# Substitutions in a minibinder against a Brassica MD-2-related protein

The target is an MD-2-related lipid-recognition domain-containing protein from Brassica.

Target sequence: MTCHILPAALGLGTFVNFTNCRVSYPYRRVNVTSIWIDPYPLPLREINRIKITAETNYNITLGKMILNTFSVPLVLNPVHDEFHLCRDHTVTTCPVTAGPMVINIPVVINGADHYVREYFAEILLIEELINQTMCVTFRYLVRDPEFSTGILAA

Starting binder sequence: MIRRINKEDFQTIQDIFEFIQELNEDYGDIDEIYEYLIENGFSEDELEEFYQEAREDNDKELFLTLIFMYGLDLLMQ

Computed backbone of the complex, before any changes:
Amino acid sequence: MTCHILPAALGLGTFVNFTNCRVSYPYRRVNVTSIWIDPYPLPLREINRIKITAETNYNITLGKMILNTFSVPLVLNPVHDEFHLCRDHTVTTCPVTAGPMVINIPVVINGADHYVREYFAEILLIEELINQTMCVTFRYLVRDPEFSTGILAA
Amino acid sequence: MIRRINKEDFQTIQDIFEFIQELNEDYGDIDEIYEYLIENGFSEDELEEFYQEAREDNDKELFLTLIFMYGLDLLMQ
């Protein structure tokens, strides 16, 4: 009996550890409670989802979600994706009313000229009247199905 | 540009990345970057390890990657 960690090679989903960004803005209006990535590690060149659960004491009607993706090693250009809060169906119920909320962000990682396994995500919610309402960062792993057989076992 | 590492200066991963990009643009090799960072208050103990790892091949990309990862560790703590 070795370990009870999620079997990365099976592509099952996982909860990822995350950190709130360091913002000097006086309030975070959306409190993230979990981030779920399925499948994990993220297979390259497929549509994947990042599922964020959160809570808010505020109604949110106008805003955008931003996903910044950074790779390791650093030589690759970061990728910037924007989603309209309501029009792009990133929240399950829009407009958002105070209480629990669920955010779903579709992600496609195409990869680099060379195989990169480790990515960092920065996800922001920018509300038009308040500016930044949510900002979280986390690390995640990807796999290339043609190169990842047996490499990502742990 | 006047540089000082400050928690308030690096609030997001984008902030760290932009700093690394400025280093990449402003300096031609790892010796210049190392000297700049030491003069601006980075820890010699940690930088020396990064520098030695990158020095054999004079690999600026590797040096900057190691510094970026260090910044990420600080931010995500």

Every structure described here, and every gain, loss or neutral effect, is a computational estimate rather than a measurement.

## F17L

F17, in the binder's first helix, lay against target F70 and P78. With F17L, predicted engagement with the target faded. No reliable pose emerged, but leucine may have been too small to span those two rings.

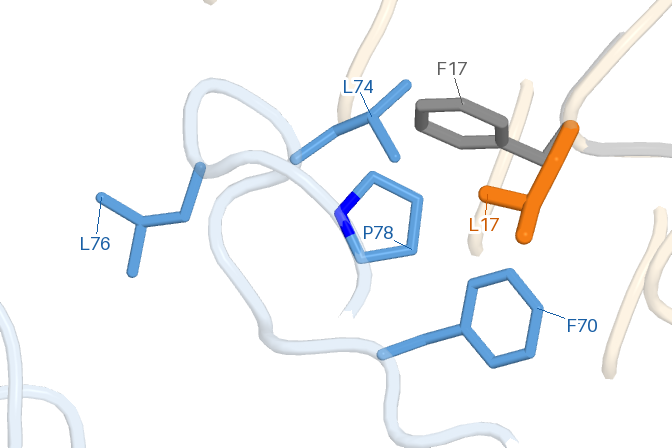
F17L, laid onto the earlier design's pose near target F70, L74, L76 and P78, with the old side chain gray, the new one orange and target residues blue. Dashes in these pictures mark polar contacts in a single prediction; the discussion ignores those that don't recur across predictions.

## Q14V

Binder Q14, also in helix 1, rested on target F70. The Q14V variant was predicted to perform worse than the baseline, and its placement was uncertain. Short, β-branched valine suits helices poorly, which may have contributed.

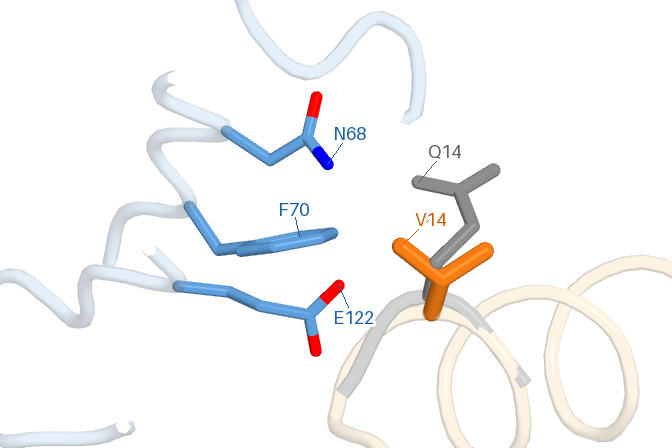
Q14V with target N68, F70 and E122.

## Q11E, I13D and F17L

Binder loop residue Q11 touched target R22 and V23 and shared a backbone hydrogen bond with R22. I13 contacted target F70, E122 and T137, its backbone bonding to E122, while F17 met F70 and P78.

These substitutions left a much weaker predicted binder, without a dependable pose. Aspartate beside a phenylalanine and a glutamate plausibly added burial and repulsion costs to the F17L penalty, though the effects were not separated.

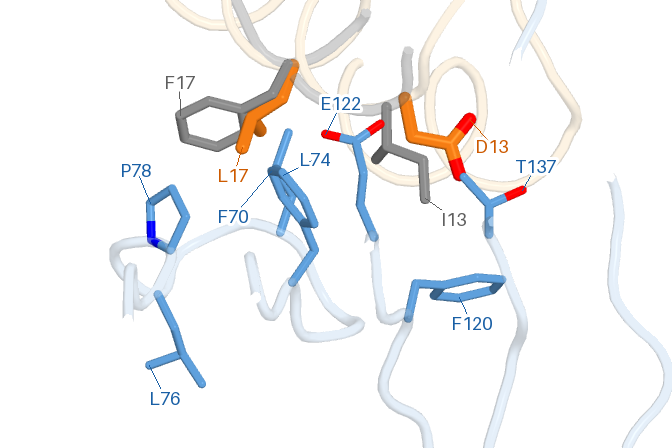
I13D and F17L, laid onto the earlier design's pose near target F70, F120, E122 and T137.

## E61Q, L64F and L75F

In binder helix 4, E61 and L64 had no lasting target contact, while L75 leaned on target R22. The combination reduced predicted binding. With no trustworthy pose, the loss could not be traced to any one substitution.

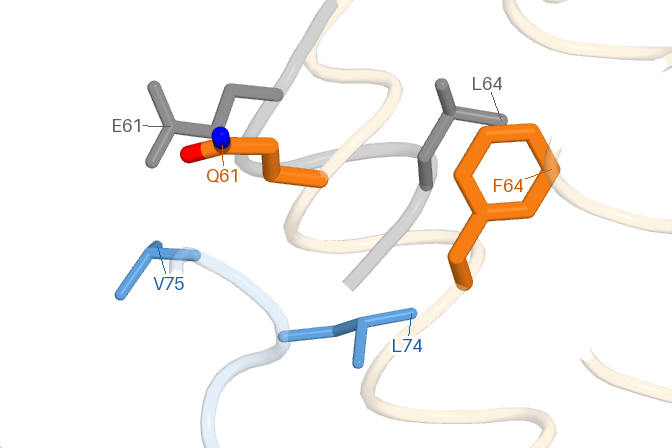
E61Q and L64F with target L74 and V75.

## L64A

This variant changed only binder L64, which had no stable partner on the target. In the L64A variant, the modelled interaction was preserved. Alanine also stayed clear of the target, suggesting that leucine's bulk was dispensable here. The starting design remained the baseline.

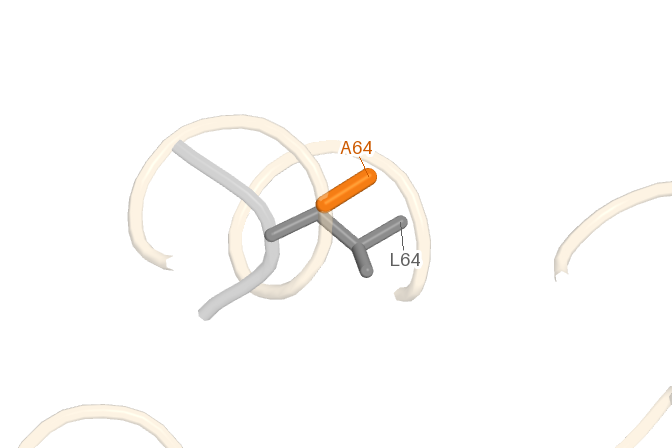
L64A, with no target residue close enough to draw.

## M76L

M76, in binder helix 4, nestled against target F120, T137 and F138, with a backbone hydrogen bond to T19. With M76L introduced, predicted affinity fell. No convincing pose was found, but branched leucine may have fitted this strand surface less well than long, flexible methionine.

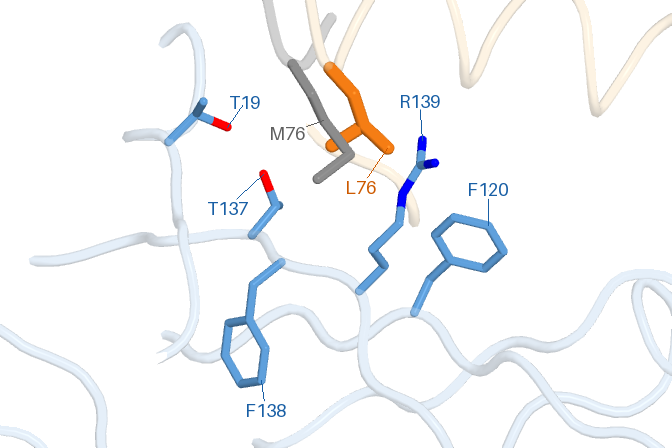
M76L with target T19, F120, T137, F138 and R139.

## I13L

Binder I13 sat in helix 1 against target F70, E122 and T137. The I13L variant's computed engagement weakened, and its position was unresolved. Leucine is the same size as isoleucine and similarly hydrophobic, so the location of the branch probably mattered.

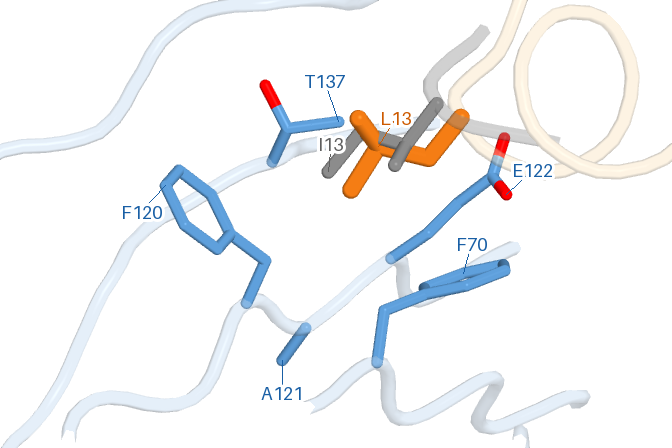
I13L with target F70, F120, A121, E122 and T137.

## L74F

The binder's L74, in helix 4, only grazed target R22. The L74F variant was expected to perform worse than the baseline. It yielded no reliable pose, and so slight an original contact did not explain the loss.

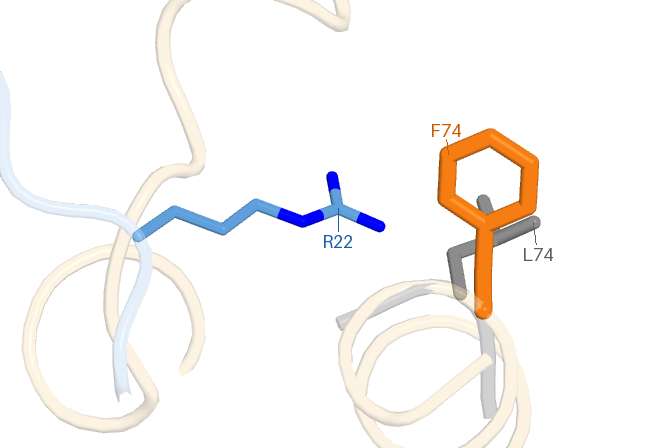
L74F, laid onto the earlier design's pose near target R22.

## Q11G, T65S and L72V

Binder Q11 touched target R22 and V23 from its loop. In helix 4, T65 met target P73, and L72 met target F120. These three substitutions made a stronger predicted binder, which became the baseline.

G11 kept the backbone bond to R22 without the side-chain packing, S65 hydrogen-bonded to the backbone of target L74, and binder V72 still touched F120. Elsewhere, binder F68 reached F120 and binder D73 formed a salt bridge with target R139, while I13 stopped packing on E122 and M69 left F120. Smaller side chains may have let the binder settle differently, but none could be credited individually.

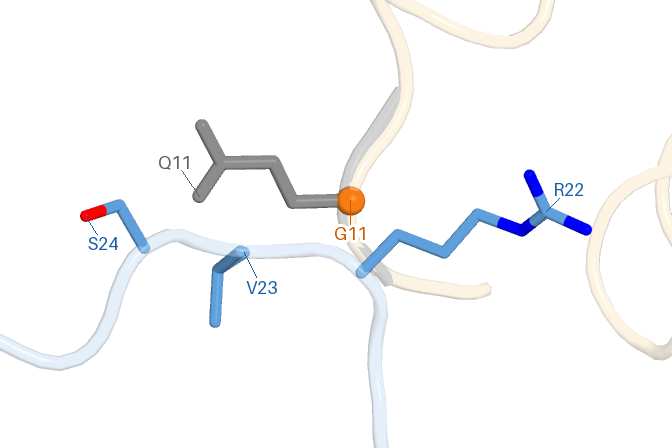
Q11G with target R22, V23 and S24.

## F68I

F68, in binder helix 4, now lay among target F70, L74 and F120. F68I sharply reduced predicted binding and left no credible pose. Isoleucine probably could not replace a broad aromatic ring bridging three hydrophobic residues.

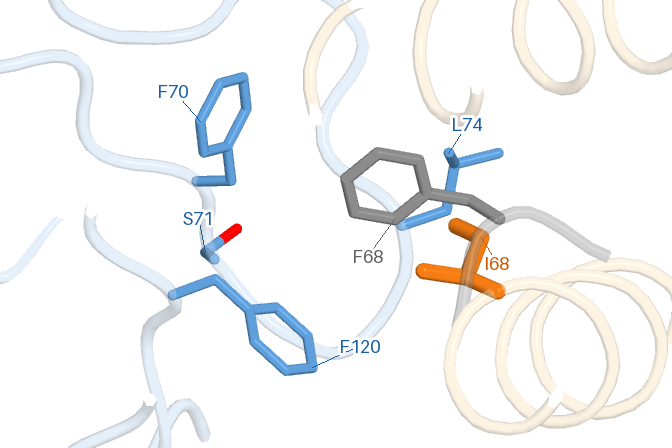
F68I with target F70, S71, L74 and F120.

## I13Y, Q14K and F17I

All three binder residues contacted target F70 from helix 1. I13 also touched F120 and T137, F17 touched target L74 and P78, and both I13 and Q14 made backbone hydrogen bonds to E122.

The modelled interaction was greatly weakened, with no dependable placement. Crowding at position 13 and a lost ring at 17 were plausible causes, though neither was isolated.

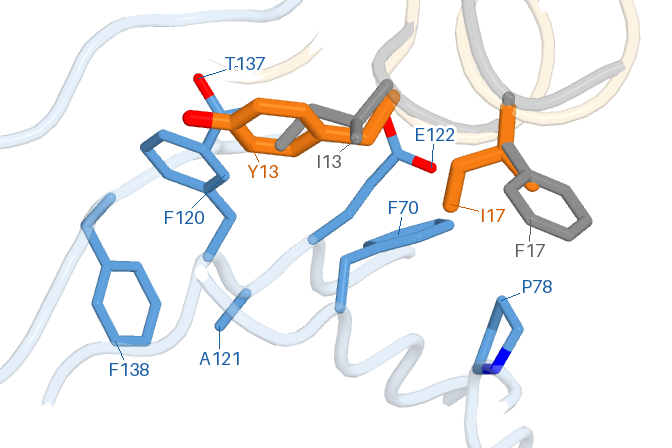
I13Y and F17I, laid onto the earlier design's pose near target F70, P78, F120, E122 and T137.

## L74Y

In this baseline, binder L74 made a backbone hydrogen bond to target R22. With L74Y introduced, predicted affinity rose substantially, and the variant became the baseline.

Y74 kept that bond, binder I13 regained its packing on target E122, and Q14 left target F70. These shifts did not explain so large a gain. Since phenylalanine had fared worse here, tyrosine's hydroxyl may have mattered, but the two were tried in different backgrounds.

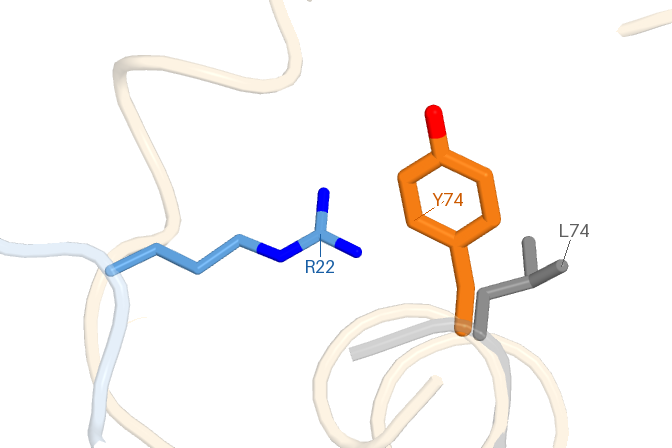
L74Y with target R22.

## Q52K

Q52, in binder helix 3, had no persistent target contact. The Q52K variant's predicted engagement remained steady. Lysine found no partner either, so its charge probably lay too far away to matter. It was not carried forward.

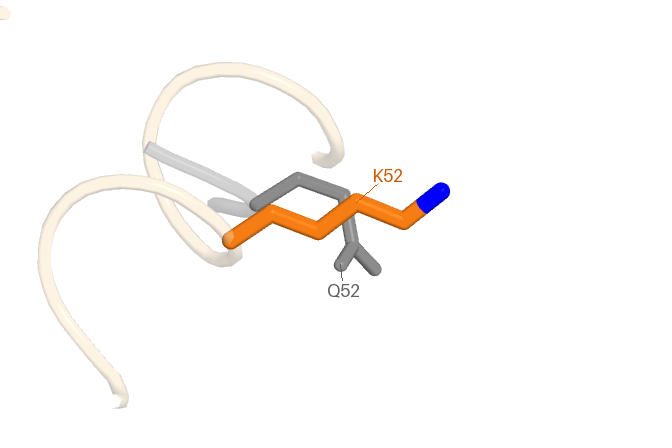
Q52K, with no target residue close enough to draw.

## D73E

D73, in binder helix 4, formed the salt bridge with target R139. The D73E variant was predicted to perform on par with the baseline and was not kept. The longer glutamate merely brushed R139, and binder M69 lost contact with target P73. The salt bridge therefore seemed to contribute little.

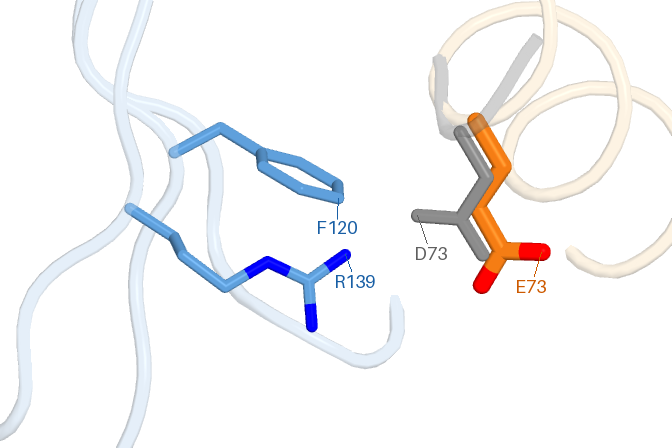
D73E with target F120 and R139.

## F17V

Binder F17 still spanned target F70, L74 and P78. F17V left a far weaker predicted binder.

Valine touched F70 and P78 but missed L74. Binder F68 lost target F120, M69 moved from target P73 to F120, and Q77 lost its backbone bond to target R22. A new bond from binder Q21 to the backbone of target L76 did not compensate. As with F17L, a smaller aliphatic side chain apparently underfilled this site.

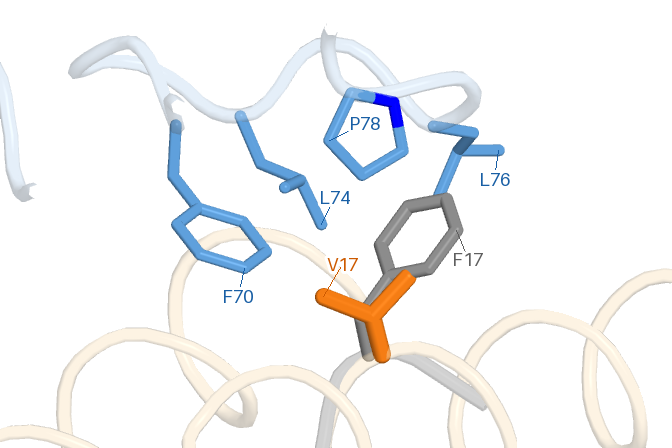
F17V with target F70, L74, L76 and P78.

## M69T

M69, in binder helix 4, rested on target V72 and P73. M69T improved predicted binding and was kept. Threonine lay against target F120 instead, suggesting that a compact side chain fitted well beside that ring.

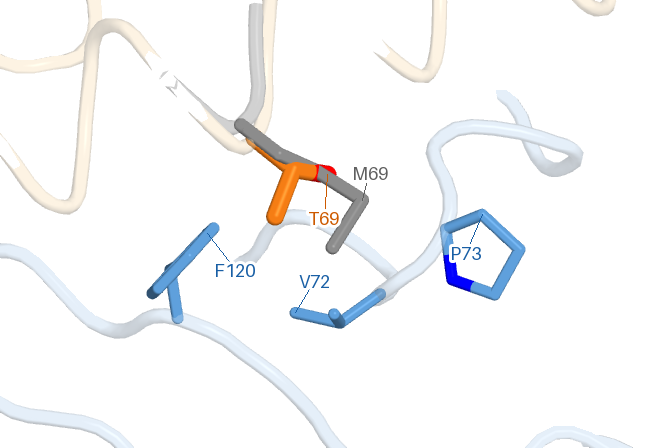
M69T with target V72, P73 and F120.

## The final design

The best design carried Q11G, T65S, M69T, L72V and L74Y. It was predicted to bind far better than the start, with a confidently modelled interface.

Final binder sequence: MIRRINKEDFGTIQDIFEFIQELNEDYGDIDEIYEYLIENGFSEDELEEFYQEAREDNDKELFLSLIFTYGVDYLMQ

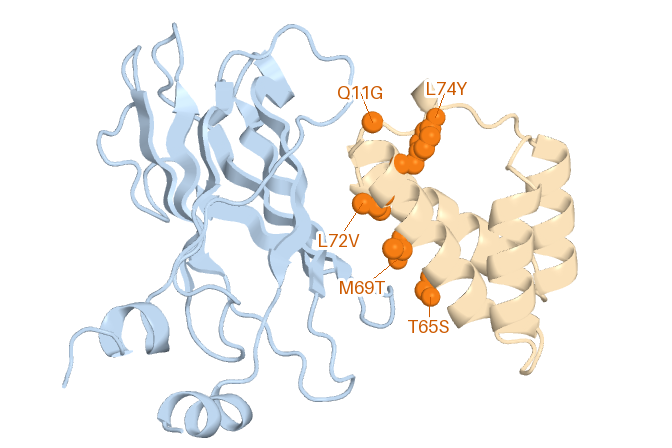
The final complex, with the target pale blue, the binder pale orange and side chains that differ from the start as orange spheres.

## What this target wants from a binder

The predictions favored hydrophobic packing around target F70 and F120, supplied by binder helices 1 and 4. Phenylalanine was preferred at binder positions 17 and 68, isoleucine at 13 and methionine at 76. Backbone hydrogen bonds to target T19, R22 and E122 accompanied this packing.

Around that core, the models favored threonine at binder position 69 and, as a group, glycine at 11, serine at 65 and valine at 72. Tyrosine at 74 gave the largest predicted gain, for unclear reasons. Lysine at 52, alanine at 64 and glutamate at 73 were tolerated.

The predictions argued against shrinking either core phenylalanine, placing valine at 14 or phenylalanine at 74, and treating leucine as a safe replacement for I13 or M76.